The binder covers an exposed strand on a bacterial AMP-binding protein, along with the greasy helical surfaces on either side and an arginine-rich stretch near the end of the chain. It is a 66-residue minibinder, and its first strand pairs with the target's through backbone hydrogen bonds. All structures and outcomes here are computed predictions, plausible but never checked by measurement.

Target sequence: MKSPSEILPAAAQRYGDKVALIYGGRSFSFNELNDASDRIATALVDRGVRPGQTVSLFSQNRWEWLAAYHGALKAGAVVNPVNVMLTAEELAYVLSDCGSVALFRRCRAGPRRTCPGRAIT

Starting binder: EEEYDEFIIFKPDLSNEEKKAVIKAILSEDDEALLKKLKLKKKKGDEIIYEKGGALFLAFRIKFNQ

Structure prediction before any mutation:
């Protein structure tokens, strides 16, 4: 049985540049999704995420979510998908309860929606 | 208006209250208030728009459009 972390690499090997999904009017190939997830896995491992640790995904299901999901799996992490409707307090409780070491989220850049790492002007 | 995705990686041994404070500040959209409250500092003159670190967490952005 293949582990969940091997599903996307196997699909990319089999289907290559064929379209894997269409999102927001854009097409994404299996290779593109696999490559993005490889970059995410590398970034997580380089920054201290280790096998068996939990990574929580606090984002709507988009192509970026799927890349993060498979990237975390490739890093050996346990993935904890979290309801995007949670408040900050509810999210903090869930992350503490499951022991998450990392959180994935989506942000909008703009006057009223600034995130950590705000662009420098 | 540009959207981006990021990972927040908590430093080891954060208390539940520290983790909660980081999450609340991150979602409040007031980055400077968070840095001051948690005694975090941005790297001056070398702030990486895609990576931010501190005593309590490390944040980095992932660009999917390349």
């Amino acid at each position: 049985m293949k582990s969940p972390s091997e599903i996307l690499p196997a699909a990319a090997q089999r289907y290559g540049d064929k379209v894997a999904l269409i999102y927001g009017g854009r097409s994404f190939s299996f290779n593109e999704l696999n490559d993005a997830s490889d970059r995410i896995a590398t970034a997580l491992v380089d920054r201290g995420v280790r096998p068996g640790q939990t990574v929580s995904l606090f984002s709507q299901n988009r192509w970026e979510w799927l890349a993060a999901y498979h990237g975390a799996l490739k890093a050996g992490a346990v993935v904890n998908p979290v309801n995007v409707m949670l408040t900050a307090e509810e999210l903090a409780y869930v992350l503490s309860d499951c022991g998450s070491v990392a959180l994935f989220r989506r942000c909008r850049a703009g006057p009223r929606r600034t995130c950590p790492g705000r662009a420098i002007t | 208006e540009e959207e981006y995705d990021e990972f927040i990686i908590f430093k080891p041994d954060l208390s539940n209250e520290e983790k909660k404070a980081v999450i609340k500040a991150i979602l409040s959209e007031d980055d400077e208030a968070l840095l001051k409250k948690l005694k975090l500092k941005k790297k001056k003159g070398d702030e990486i728009i895609y990576e931010k670190g501190g005593a309590l967490f490390l944040a980095f952005r992932i660009k999917f459009n390349q």

Each round mutates the best design so far, called the parent. Mutations always refer to the binder.

Round 1. I'm tempted to drop E29→K from the panel. Would that mean missing a better binder?

Prediction: No, it binds about the same. In a binder loop, E29 only grazes target R118, and lysine only grazes target R112. Neither is firmly engaged, which may be why reversing the charge matters so little. The parent stays.

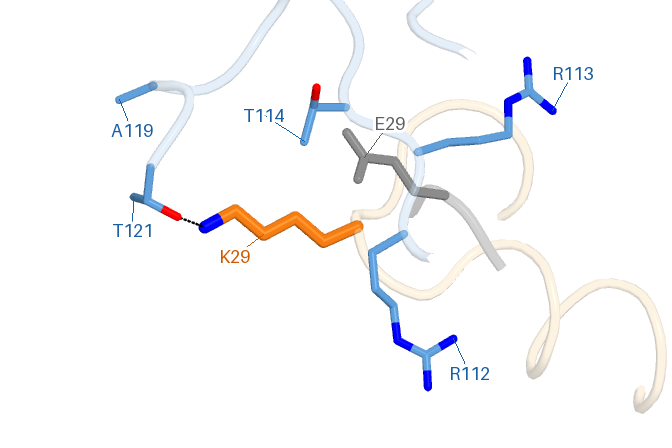
E29→K near target R112 and T114, with the old side chain gray, the new one orange and target residues blue. These views use one predicted model apiece and draw its polar contacts as dashes; the description keeps to bonds found in a majority of the models.

Round 2. What happens to binding when the binder carries E3→D, E6→D and E29→L?

Prediction: Binding probably stays level. On the binder's first strand, D3 keeps the salt bridge to target R106, loses the one to R108 and adds a hydrogen bond to the backbone of A109. D6 still bridges to target R105 but stops touching C107, while L29 has no lasting contact. The shorter acids seem to preserve enough charge pairing. The parent is unchanged.

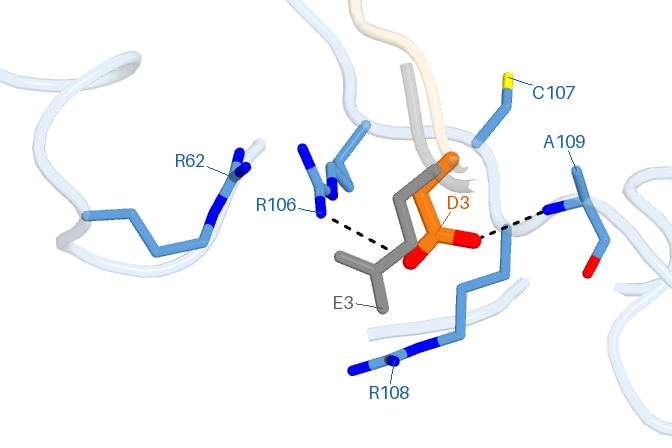
E3→D beside target R106, R108 and A109.

Round 3. Is the variant with K11→A, A33→S and F60→Y going to bind the target worse?

Prediction: No, better. Position 11, in a loop, and position 33, in the second helix, stay clear of the target. On the fourth strand, Y60 lies against target A43 and R47 as phenylalanine did, and its hydroxyl may suit that partly polar spot. Binder F7 gains contact with target V55, though no single mutation can be credited. All three are carried forward.

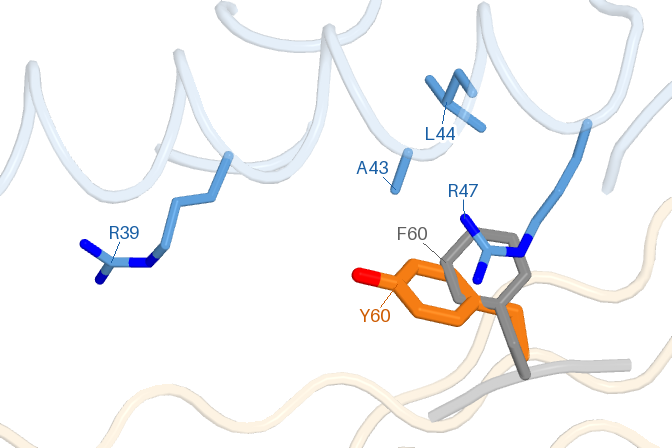
F60→Y beside target A43 and R47.

Round 4. Do E1→D and L27→M make this a weaker binder?

Prediction: No, binding is essentially unchanged. At the binder's tip, D1 touches target R108, where E1 had no settled partner. In the first helix, M27 keeps leucine's hydrophobic contacts with target F58, A88 and L91 but gives up R105. These small exchanges may balance out. The parent stays.

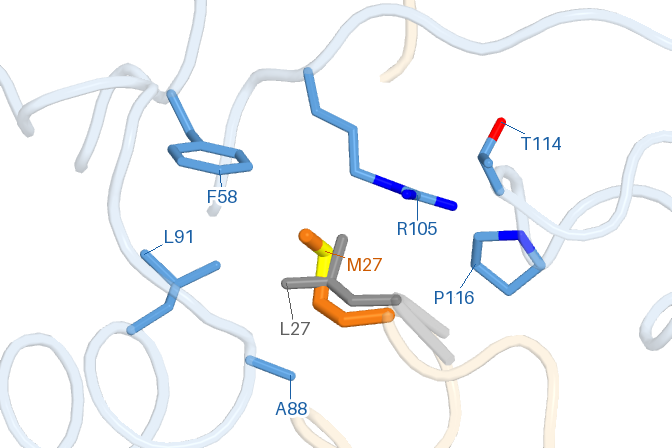
L27→M among target F58, A88, L91 and R105.

Round 5. Would L27→M with G53→D leave the binder binding any differently from the parent?

Prediction: Yes, much more strongly. M27 again rests on target F58, A88 and L91, and loop position 53 touches the target neither before nor after. Elsewhere, binder I26 gains packing against target R105, and binder F64 against target F104. Methionine brought no gain in its previous pairing, so D53 or the combination may matter, but the contacts do not settle why. Both mutations join the parent.

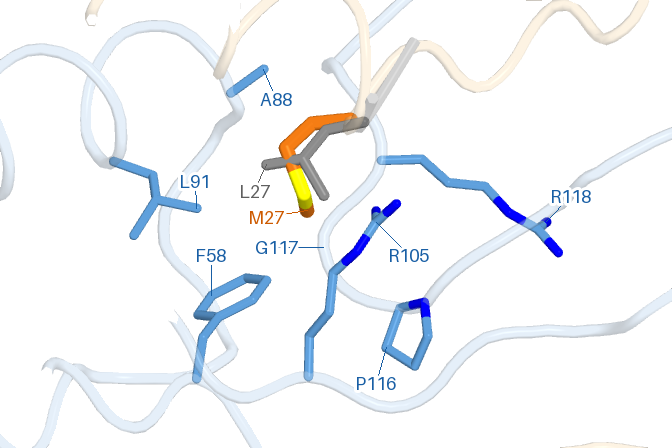
L27→M with target F58, A88, L91 and P116.

Round 6. I'm tempted to drop the variant with E6→M and E47→I. Would I miss a better binder?

Prediction: No, drop it; binding declines sharply. M6 keeps the backbone hydrogen bond to target R105 but cannot form the salt bridge. On the third strand, binder E47 had paired with target R47, whereas isoleucine touches target A43 instead. The binder also shifts position. Leaving these arginines without their acidic partners is a likely cause, though the two mutations cannot be separated.

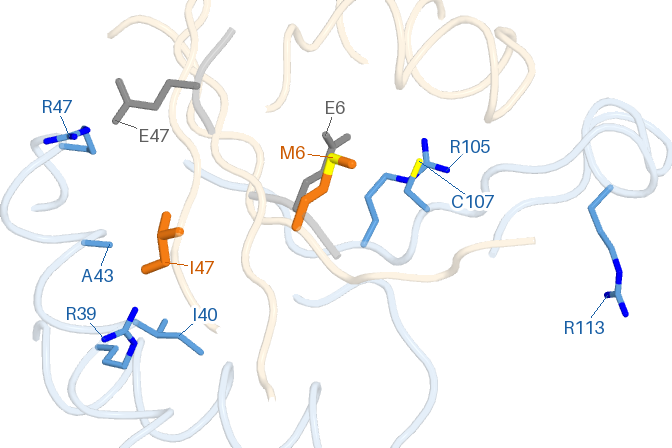
E6→M and E47→I with target R105, C107, A43 and R47.

Round 7. What happens to binding when the binder carries L56→K?

Prediction: Binding probably deteriorates a great deal, so the parent stays. Neither residue at this fourth-strand position holds a contact with the target. Binder E29 loses its contact with target R118 and binder F64 a hydrogen bond to target R39, but these hardly explain so large a fall. Perhaps leucine supports the binder's own fold, or added positive charge is unwelcome near so many arginines.

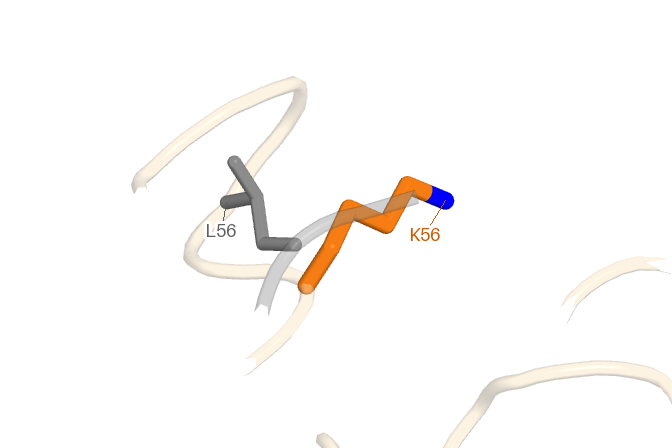
L56→K, with no target residue close enough to be drawn.

Round 8. Is the E29→D variant going to bind the target worse?

Prediction: No, about equally. In this parent, E29 forms a salt bridge with target R118, while the shorter aspartate touches target T114 instead. The bridge appears dispensable, as exposed ion pairs on loops often are. The parent is retained.

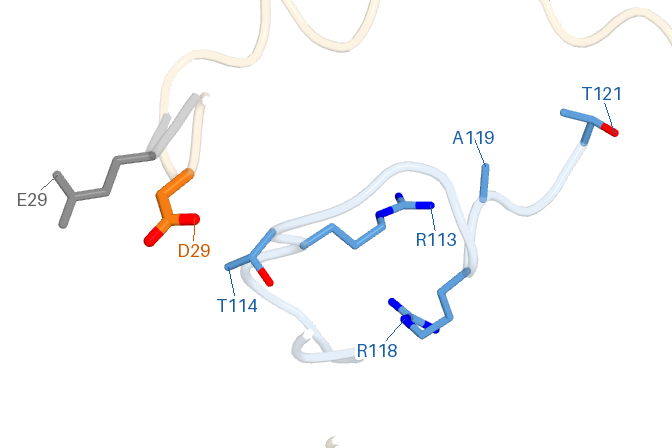
E29→D near target T114 and R118.

Round 9. Does L40→I make this a weaker binder?

Prediction: No, a stronger one. On the binder's second strand, leucine had no lasting target contact, but isoleucine settles against target T114. Binder E1 also gains a salt bridge to target R118. Isoleucine branches close to the backbone and favors strands, so it may steady this edge while meeting threonine's methyl group. This single mutation is carried forward.

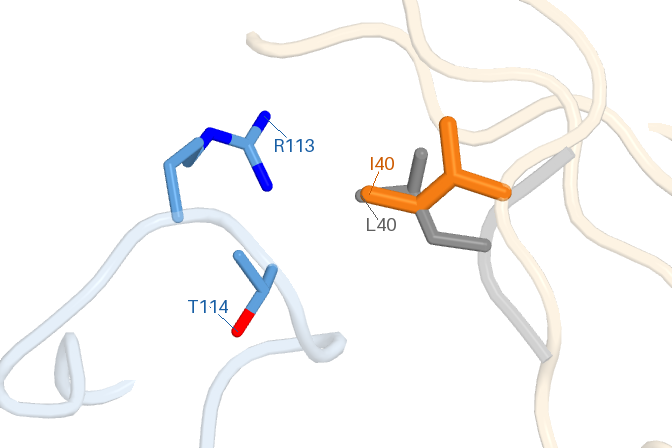
L40→I beside target R113 and T114.

Round 10. Would E1→D, L58→F and N65→D leave the binder binding any differently from the parent?

Prediction: Yes, much more weakly. E1 now bridges to target R108 and R118, but D1 loses both and merely brushes A109, G110 and P111. Binder F58, on the fourth strand, lies against target R47 as leucine did. In the binder's tail, D65 loses asparagine's faint contacts. The broken bridges are a plausible cause, although the bulkier ring or new tail charge could contribute. None is kept.

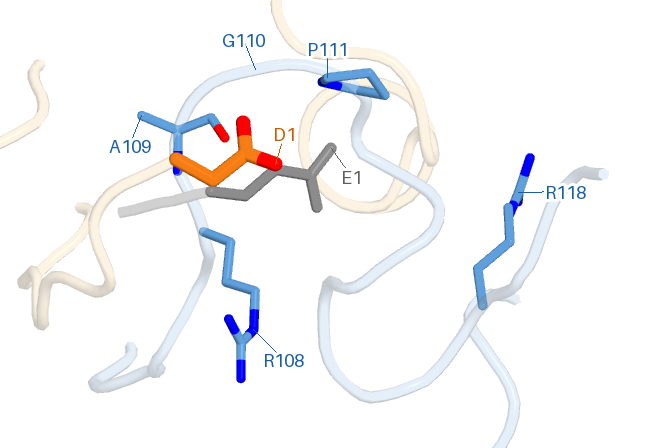
E1→D near target R108, A109 and R118.

Round 11. I'm tempted to drop the variant with S28→T and I62→A. Would that mean missing a better binder?

Prediction: No, it binds about the same. Loop position 28 has no regular target partner with either residue. Binder I62, also in a loop, rests on target I40 and F104, while alanine scarcely reaches I40. That packing seems expendable, perhaps because binder F7 and F64 cover the same residues. The parent stays.

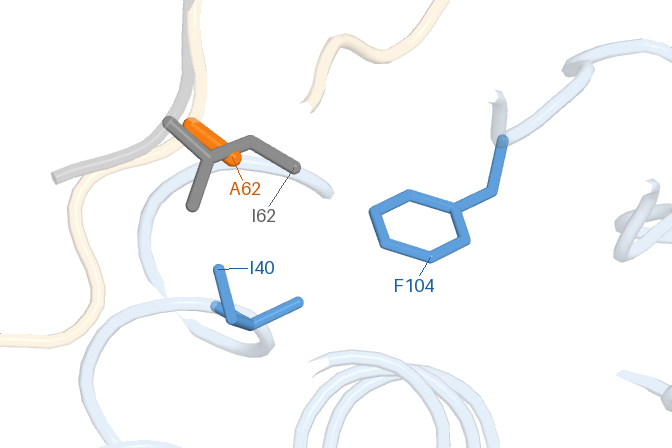
I62→A beside target I40 and F104.

Round 12. What happens to binding when the binder carries E6→F, I48→Y and F64→Y?

Prediction: Binding probably deteriorates severely. F6 keeps its backbone pairing and contact with target C107 but loses the salt bridge to R105. Third-strand position 48 remains off the interface. In the tail, Y64 keeps target I40, W63, E64 and A67, exchanging F104 for A36. Losing the acid at position 6 echoes round 6, but either added hydroxyl might also be poorly accommodated. The parent stands.

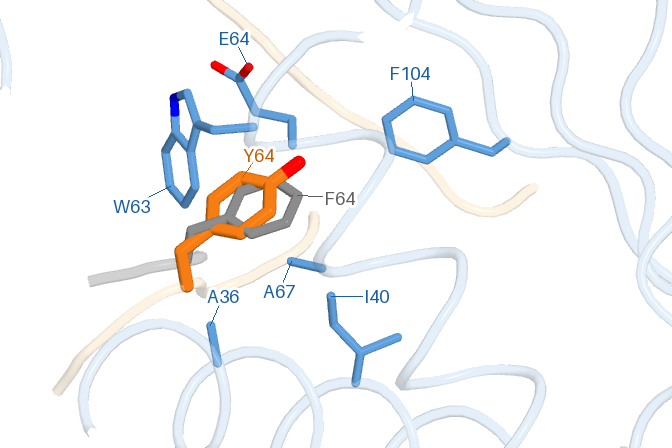
F64→Y among target A36, I40, W63, E64, A67 and F104.

Round 13. Is the variant with E1→Y, E6→A and F64→M going to bind the target worse?

Prediction: Yes, far worse. Y1 touches target R108 and R112 but forms no salt bridges. A6 retains only its backbone hydrogen bond to target R105. M64 contacts just target W63, leaving the rest of the pocket that phenylalanine filled. Charge pairing and hydrophobic packing are lost together, so either could drive the decline. The variant is set aside.

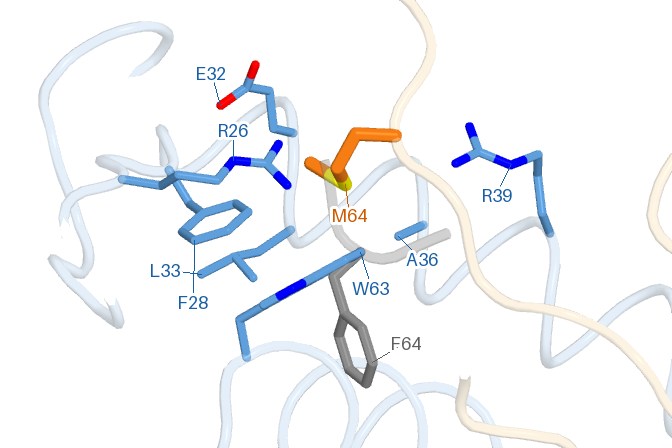
F64→M near target A36, R39 and W63, with the old binder laid onto the new pose.

Round 14. Does I23→W make this a weaker binder?

Prediction: Yes, much weaker. From the binder's first helix, I23 nestles against target L91, A92 and L95. Tryptophan keeps L95 but otherwise moves over to S100, A102 and L103. Farther away, binder E1 loses its bridge to target R118. The large ring probably cannot fit where isoleucine sat and disturbs the binder's seating. Isoleucine stays.

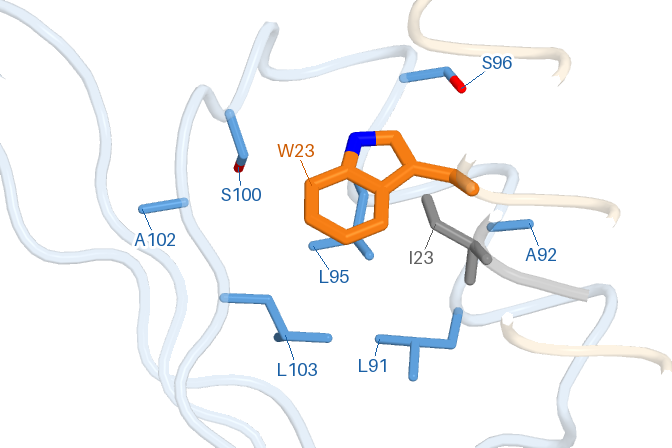
I23→W among target L91, A92, L95, S100, A102 and L103.

Round 15. Would F10→K, I23→A and F64→L leave the binder binding any differently from the parent?

Prediction: Yes, far more weakly. No reliable bound arrangement emerges, so the new contacts are unknown. In the parent, first-strand F10 covers target L95, V101 and A102, I23 sits alongside it, and F64 fills the pocket by target W63. Charging one hydrophobic anchor and shrinking the others plausibly removes too much buried surface. None is carried forward.

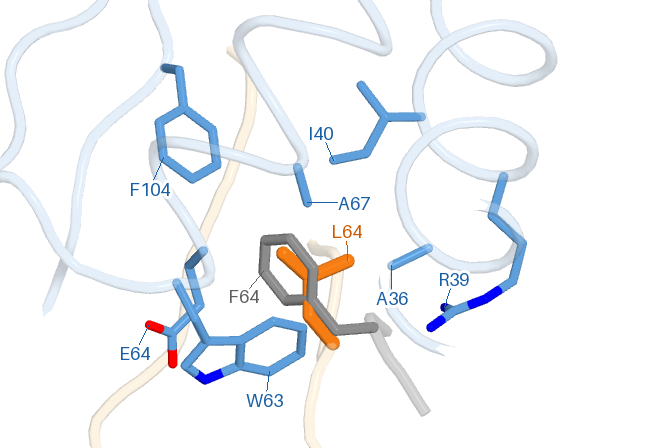
F64→L with target I40, W63, A67 and F104.

Round 16. I'm tempted to drop the variant with E1→D and S28→T. Would I miss a better binder?

Prediction: No, drop it; binding declines. D1 still touches target R108 but loses the salt bridges to R108 and R118, and T28 only skims target A88. Since threonine was tolerated in round 11, aspartate's shorter reach is the likelier cause. This also fits round 4, when E1 had no bridges to lose.

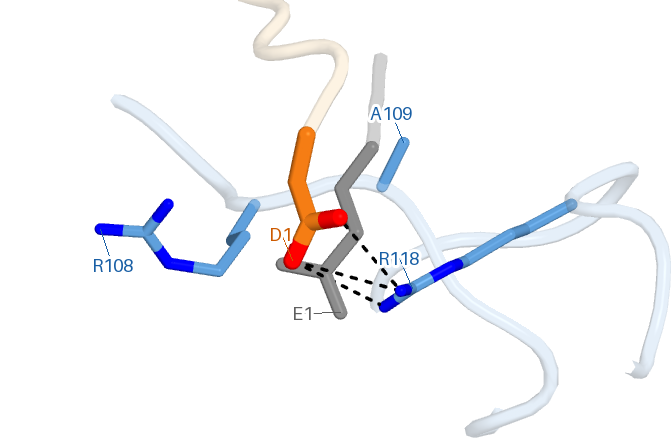
E1→D near target R108, A109 and R118.

The best design overall comes from round 9 and is predicted to bind far better than the start. It carries K11→A, L27→M, A33→S, L40→I, G53→D and F60→Y.

Final binder: EEEYDEFIIFAPDLSNEEKKAVIKAIMSEDDESLLKKLKIKKKKGDEIIYEKDGALFLAYRIKFNQ

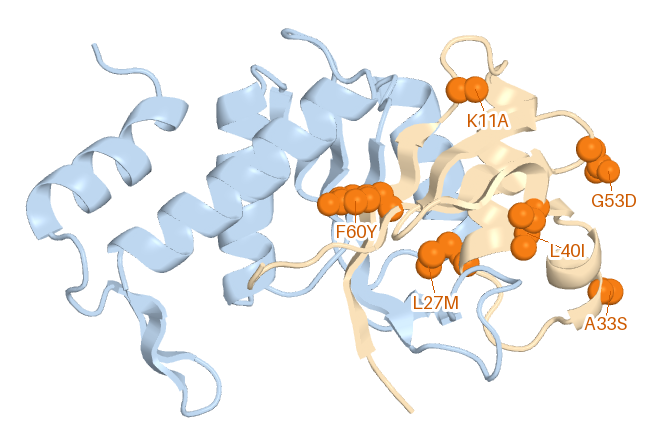
The whole final complex, with the target pale blue, the binder pale orange and side chains that differ from the start shown as orange spheres.

What does this target want? The predictions favor a binder strand that pairs with the target's backbone from V101 to A109, with acids facing the arginines. That means glutamate at binder position 1 for target R108 and R118, and acids at 3 and 5 for R106, at 6 for R105 and at 47 for R47. Every variant lacking an acid at position 6 fares much worse, though each carries other mutations too.

They also favor well-fitted hydrophobic side chains on both flanks. On one, binder F10, I23 and M27 cover the patch around target L91 and L95. On the other, binder F7 and F64 cover target I40 and F104, with binder Y60 against target A43 and R47. Isoleucine is preferred to leucine at binder position 40, beside target T114. D53 belongs to the design without a clear explanation, while binder positions 28, 29 and 62 look tolerant.

The predictions argue against tryptophan at 23, lysine at 56, shortening E1 once it is paired, and stripping away several acids or hydrophobic anchors together.